The target is the regulator of nucleoside diphosphate kinase from Algoriphagus.

Target sequence: MKLQLKESDYLIIRSLITNSKTQIPLNEKLKLEEEIQKSRIIKDRNFPPDVVCLGCRVEILDLNSMIKNTLIIVLPEEARIKEQKVSLFAPLAIALLGEKEGQIIQWKVQRGTLRLKIIKVEQAVD

Starting minibinder: MSKEEVKKFLEELLKEIDEGEKKGVSFSEIREEVKKKVDELLEKMSPDDDDKAYKVLIMLLAFMPYETVKQLQELVRYYIKKLD

Every structure here is predicted, and every verdict on binding is computed from those structures rather than measured.

## Round 1: Ala62 and Glu67

The model suggests that changing the binder's alanine 62 to proline and glutamate 67 to phenylalanine leaves affinity far lower than before. Ala62, in helix 3, sits against the target's Leu92 and Trp107 and shares a main-chain hydrogen bond with Leu92. Glu67, in the following loop, rests on target Pro76 and hydrogen-bonds to Ser87. Proline could distort the helix, and phenylalanine cannot make glutamate's hydrogen bond, but the mutant has no reliable placement to test either idea.

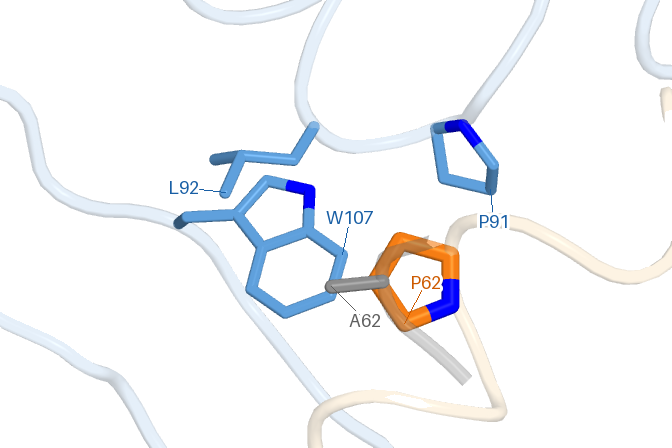
Alanine 62 to proline, laid onto the earlier pose, with the old side chain gray, the new one orange, and target Pro91, Leu92 and Trp107 blue. Here and below, any dashes link polar atoms that lie close in one sampled model; some don't hold up in repeat predictions, and the text doesn't count them.

## Round 2: Glu32, Glu43 and Glu67

The mutant with glutamate 32 to lysine, glutamate 43 to valine and glutamate 67 to leucine looks like a large step backward in predicted binding. Its position on the target is uncertain. In the starting binder's helix 2, Glu32 has no lasting contact and Glu43 only grazes target Gln110 and Arg111. Losing Glu67's hydrogen bond is again a suspect, though the mutations cannot be separated.

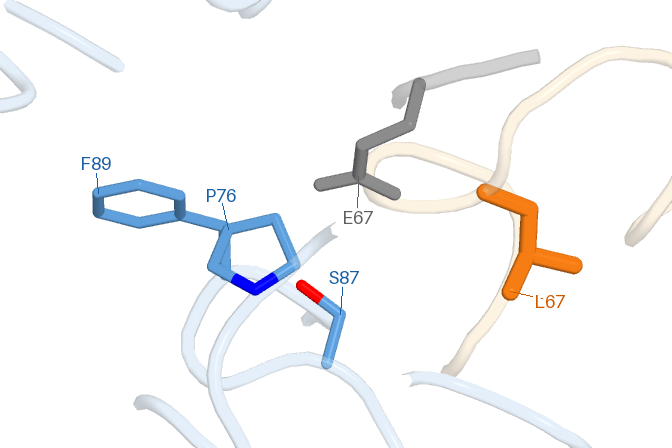
Glutamate 67 to leucine, laid onto the earlier pose, with target Pro76, Ser87 and Phe89.

## Round 3: Leu42, Met59 and Ala62

The predicted outcome of leucine 42 to valine, methionine 59 to isoleucine and alanine 62 to leucine is a loss of binding strength. Leu42 in helix 2 and Met59 in helix 3 merely brush target Arg111 and Asn69, respectively. Ala62 lies where the backbones meet, so leucine may be too bulky there, but the model offers no dependable arrangement to inspect.

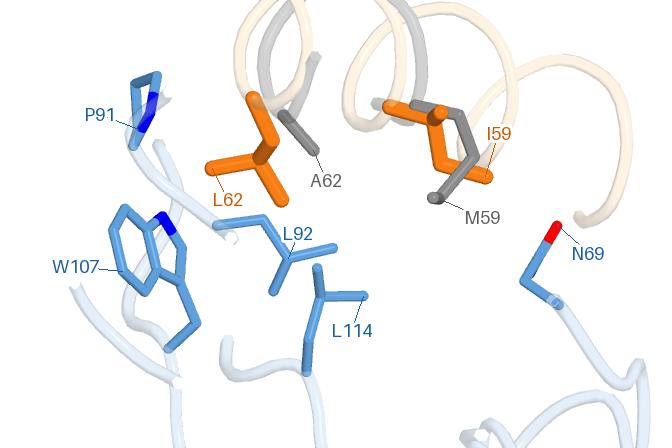
Alanine 62 to leucine and methionine 59 to isoleucine, near target Asn69, Leu92 and Trp107.

## Round 4: Met59 and Glu74

With the starting design still the baseline, methionine 59 to leucine plus glutamate 74 to glycine lowers predicted affinity. The original residues make only glancing contact, Met59 with target Asn69 and Glu74 with target Ile81, and the mutant cannot be placed with confidence. Glycine might weaken helix 4, but the contacts themselves explain little.

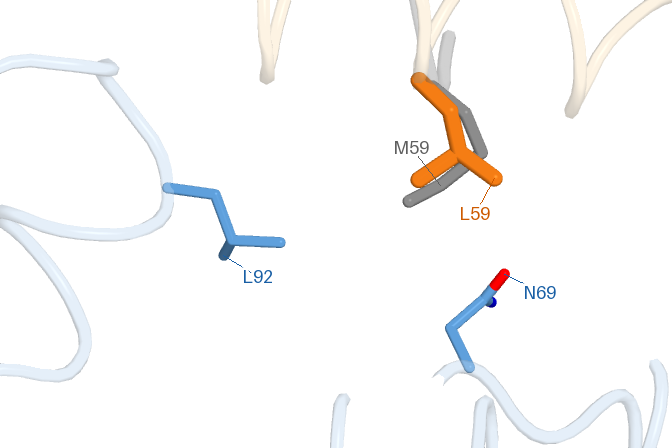
Methionine 59 to leucine, beside target Asn69 and Leu92.

## Round 5: Ser28, Met64 and Gln71

The model suggests that serine 28 to lysine, methionine 64 to valine and glutamine 71 to valine leave affinity much lower. Ser28 in helix 2 has no steady partner, and the loop residue Met64 skims target Ala90 and Pro91. Gln71 in helix 4 hydrogen-bonds to the backbone of target Pro76, which a valine side chain cannot do. That may contribute, although no clear binding mode emerges. The starting design stays.

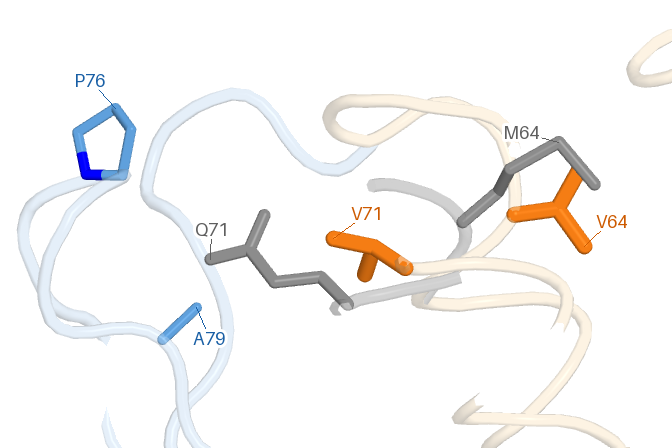
Methionine 64 to valine and glutamine 71 to valine, with target Pro76 and Ala79.

## Round 6: Ser28 and Pro47

The mutant with serine 28 to leucine and proline 47 to aspartate looks like an improvement in predicted binding. Leu28 reaches target Gln23, where serine held no contact. In the loop after helix 2, Asp47 turns proline's faint contact with target Arg111 into a salt bridge. Added packing and complementary charge could both help, apparently outweighing the contacts that binder Asp39 and Ile58 lose with target Gln110 and Leu114. Both mutations are carried forward.

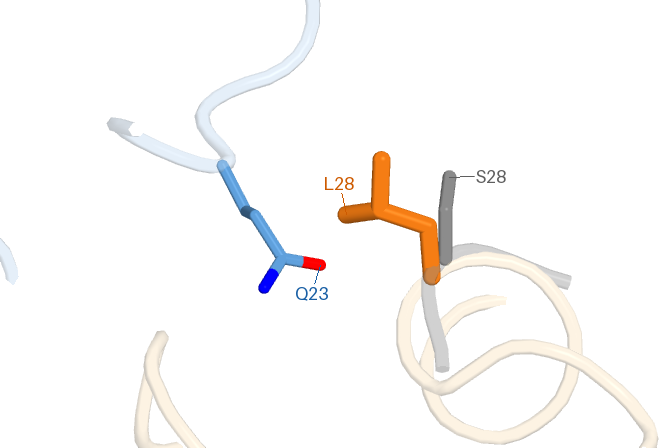
Serine 28 to leucine, beside target Gln23.

## Round 7: Phe63

The computed outcome of phenylalanine 63 to isoleucine is a large improvement in binding. From helix 3, Phe63 meets a hydrophobic patch formed by target Ile81, Val86 and Leu92. Isoleucine keeps Val86 and Leu92 but gives up Ile81, so added contacts do not explain the gain. Perhaps the smaller aliphatic side chain fits more comfortably than the ring. This becomes the best design so far.

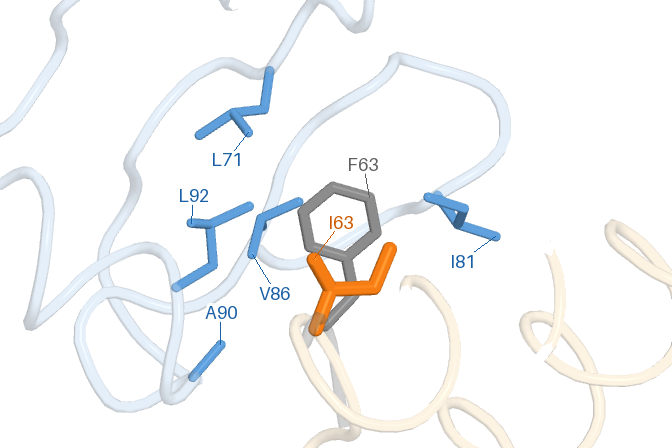
Phenylalanine 63 to isoleucine, among target Leu71, Ile81, Val86, Ala90 and Leu92.

## Round 8: Phe27, Asp50 and Met59

Against the best design so far, phenylalanine 27 to tyrosine, aspartate 50 to proline and methionine 59 to arginine together lower predicted affinity. Binder position 27 still only grazes target Gln23, and loop position 50 has no steady partner. Met59, however, now lies against target Asn69 and Leu92. Arginine adds a hydrogen bond to Asn69, but both it and binder Ala62 lose their packing with Leu92, plausibly a poor exchange.

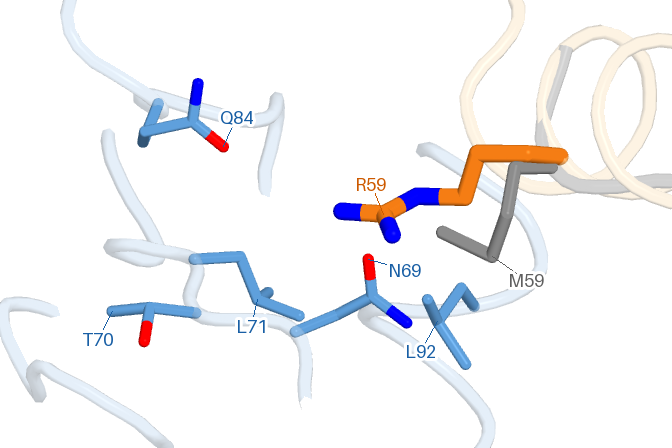
Methionine 59 to arginine, with target Asn69, Thr70, Leu71, Gln84 and Leu92.

## Round 9: Lys81

The model suggests that changing the binder's lysine 81 to glutamate leaves affinity about where it was. Neither side chain at this helix 4 position engages the target steadily, which probably explains why reversing the charge matters so little. The mutation is not kept.

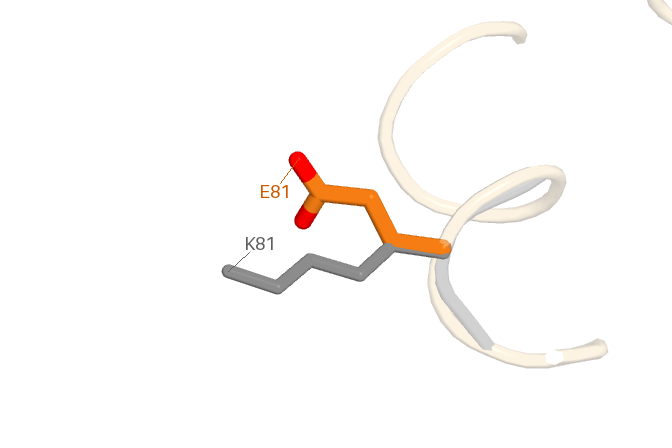
Lysine 81 to glutamate, with no target residue near enough to draw.

## Round 10: Glu43 and Met59

The mutant with glutamate 43 to lysine and methionine 59 to arginine looks like a major setback in predicted binding. Lys43 skims target Gln110 just as glutamate did. Arg59 retains only a faint contact with target Asn69, and binder Ala62 again loses its packing against target Leu92. A new hydrogen bond from binder Tyr54 to the backbone of target Arg111 does not compensate. The echo of round 8 suggests that arginine suits this partly hydrophobic site poorly.

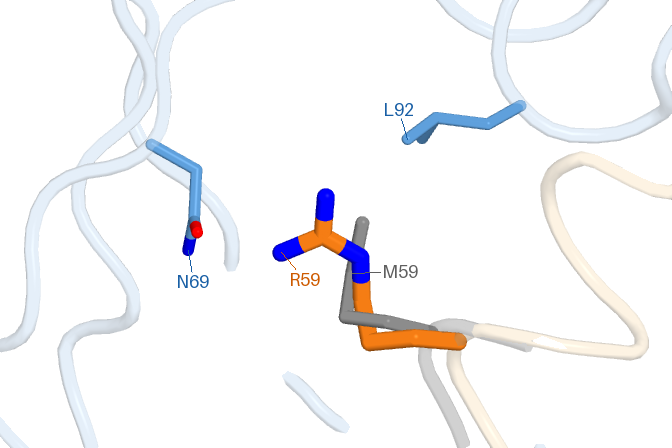
Methionine 59 to arginine, beside target Asn69 and Leu92.

## Round 11: Leu28 and Tyr78

The predicted outcome of leucine 28 to valine and tyrosine 78 to leucine is a large loss of affinity. Leu28 leans on target Pro25 in the best design so far, whereas valine meets Gln23. In helix 4, Tyr78 covers target Ile81, which leucine hardly reaches. Binder Tyr66 also exchanges target Ile24 for Pro91. Both side chains shrink, and either could leave hydrophobic surface less well covered.

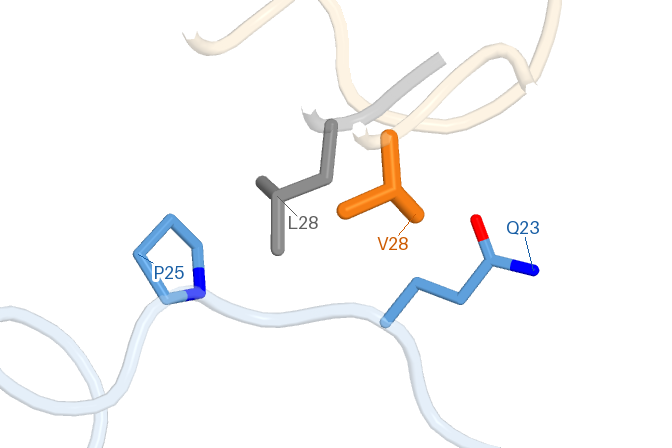
Leucine 28 to valine, with target Gln23 and Pro25.

## Round 12: Glu43 and Leu61

Relative to the best design so far, glutamate 43 to leucine with leucine 61 to isoleucine sharply lowers predicted affinity. Glu43 just brushes target Gln110, as Leu61 does target Pro91, and the mutant has no trustworthy placement. Such marginal contacts do not account for the drop. A beta-branched residue might disturb helix 3, but that is conjecture.

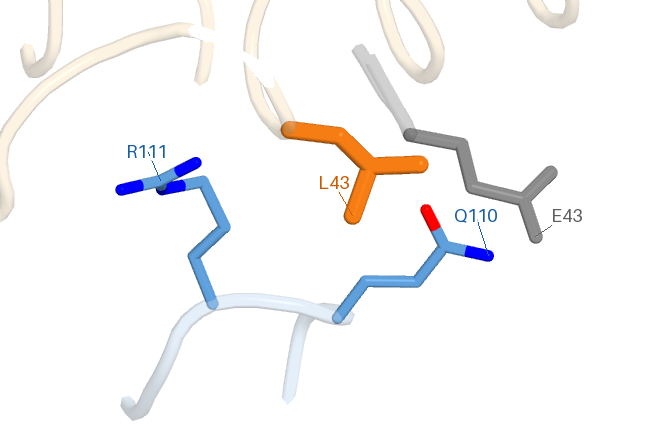
Glutamate 43 to leucine, near target Gln110 and Arg111.

## Round 13: Phe27 and Leu75

The model suggests that phenylalanine 27 to lysine and leucine 75 to lysine leave affinity far lower. Lys27 contacts target Gln23 more fully than the ring did, and Lys75 in helix 4 still lies against target Ile81, while binder Ile63 loses target Leu92. Placing a charge beside hydrophobic Ile81 may be costly even though the contact survives, and either lysine could unsettle the binder's own packing.

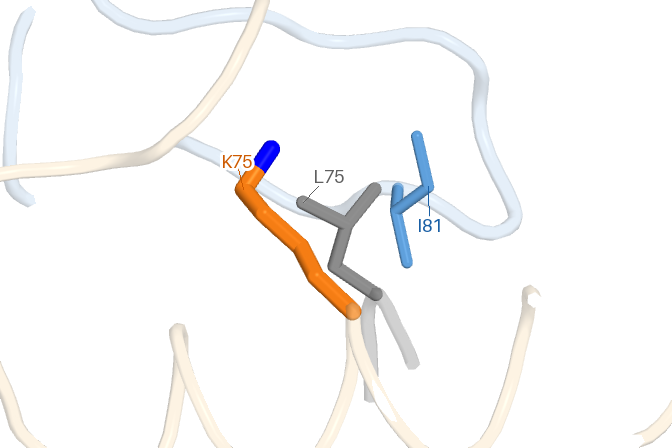
Leucine 75 to lysine, beside target Ile81.

## Round 14: Met64

The methionine 64 to glycine mutant looks like a step backward in predicted binding. Both residues only skim target Ala90 and Pro91, but the neighbours rearrange. Binder Pro65 gains target Pro25, while binder Ala62 loses its packing with target Leu92 and binder Tyr66 leaves target Ile24 and Phe89. Methionine may therefore matter by holding the loop and the end of helix 3 in shape.

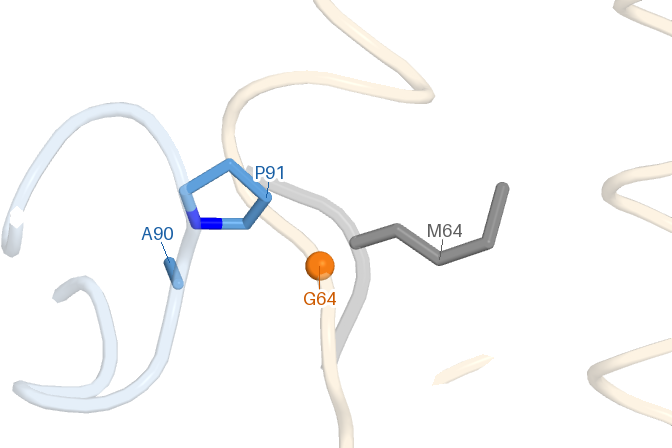
Methionine 64 to glycine, near target Ala90 and Pro91.

## Round 15: Tyr66

The computed outcome of tyrosine 66 to glycine is essentially no change in binding. The ring of this loop residue lies against target Ile24, Pro25 and Phe89, whereas glycine only grazes these, along with Gln23 and Ser87. The contacts do not explain this tolerance, which casts doubt on lost Tyr66 packing as the cause in rounds 11 and 14. The design from round 7 stays.

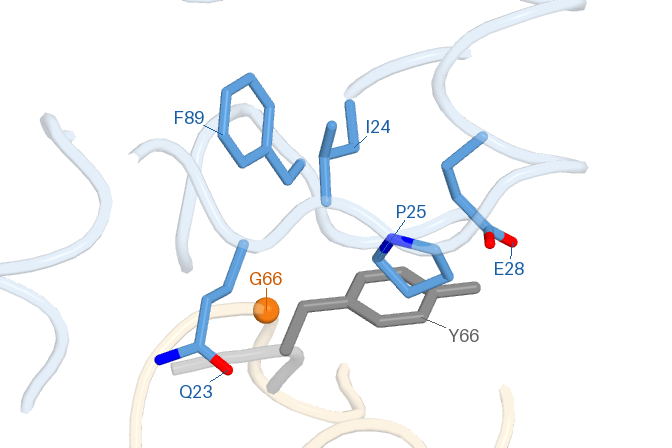
Tyrosine 66 to glycine, with target Gln23, Ile24, Pro25, Glu28 and Phe89.

## Round 16: Phe27, Pro65 and Tyr66

With the best design so far as the baseline, phenylalanine 27 to tyrosine, proline 65 to glycine and tyrosine 66 to glycine raise predicted affinity. Tyr27 settles against target Gln23, which phenylalanine only brushed. Pro65 had no steady partner, but the Gly65 backbone hydrogen-bonds to target Ser87. Gly66 gives up the ring's packing, and binder Ile63 loses target Leu92. In helix 4, Gln71 gains a hydrogen bond to the backbone of target Glu77, and Glu74 forms a salt bridge with target Arg80.

A more pliable loop may let helix 4 seat better. Still, Gly66 was neutral alone and neither Tyr27 nor Gly65 was tested singly, so the credit belongs to the combination, which is carried forward.

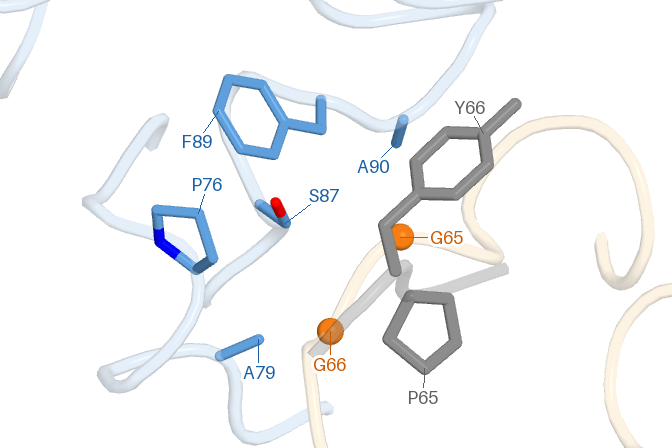
Tyrosine 66 to glycine and proline 65 to glycine, with the old binder laid onto the new pose, near target Pro76, Ala79, Ser87, Phe89 and Ala90.

## Round 17: Glu43

The model suggests that glutamate 43 to lysine leaves affinity about where it was. Either residue only grazes target Gln110. The salt bridge between binder Glu74 and target Arg80 disappears, so it seems dispensable. The result also points toward Arg59 as the trouble in round 10, although the surrounding design has since changed. The mutation is not kept.

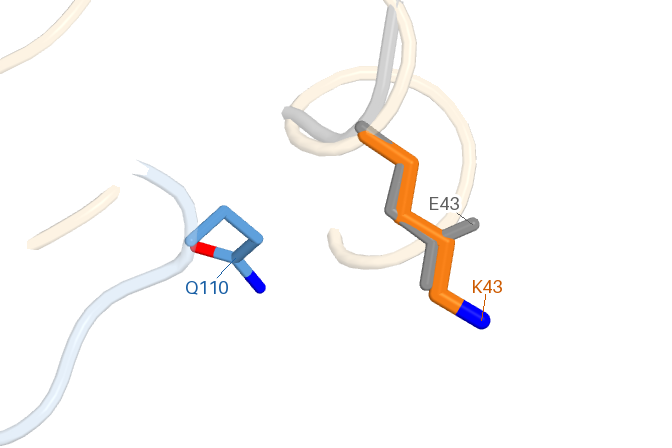
Glutamate 43 to lysine, beside target Gln110.

## The resulting design

The best design overall comes from round 16 and is predicted to bind far better than the start. It carries Tyr27, Leu28, Asp47, Ile63, Gly65 and Gly66.

Final sequence: MSKEEVKKFLEELLKEIDEGEKKGVSYLEIREEVKKKVDELLEKMSDDDDDKAYKVLIMLLAIMGGETVKQLQELVRYYIKKLD

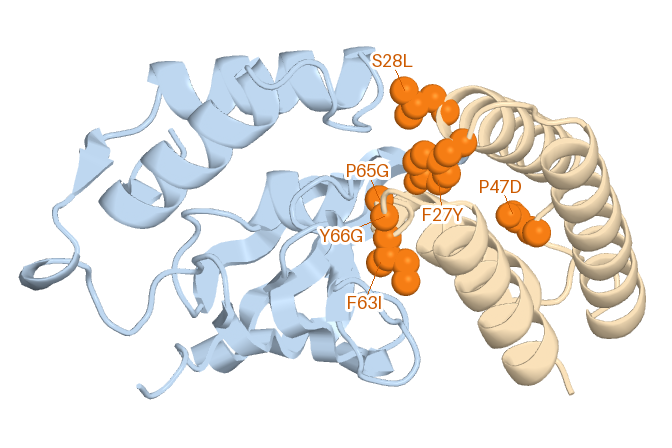
The whole final complex, with the target pale blue, the binder pale orange, and side chains that differ from the start as orange spheres.

## What this target wants

The predictions favor compact hydrophobic side chains at the centre of the interface. On binder helix 3, Ile58 meets target Val109, Ala62 sits against target Trp107 with a main-chain hydrogen bond to Leu92, and Ile63 ends up against target Ile81 and Val86. Isoleucine over phenylalanine at 63 is the clearest isolated gain. Nearby, methionine is favored over glycine at 64, and probably over arginine at 59.

In the following loop, the favored design has glycines at 65 and 66, with a backbone hydrogen bond to target Ser87. It retains Glu67 against target Pro76, despite the like charge of target Glu77 nearby. Helix 4 offers polar Gln71 to the target backbone at Pro76, Glu77 and Ala79, and bulky Leu75 and Tyr78 to target Ile81. At the flanks, binder Tyr27, Leu28 and Arg31 cover the target from Gln23 to Pro25, while acidic Asp47 and aromatic Tyr54 engage target Arg111.

The predictions disfavor binders with proline or leucine at 62, hydrophobic replacements at 67 or 71, lysines at 27 and 75, or smaller side chains at 28 and 78, though all these warnings come from combined mutations. They tolerate charge reversal at the binder's peripheral positions 43 and 81, but show no gain from it.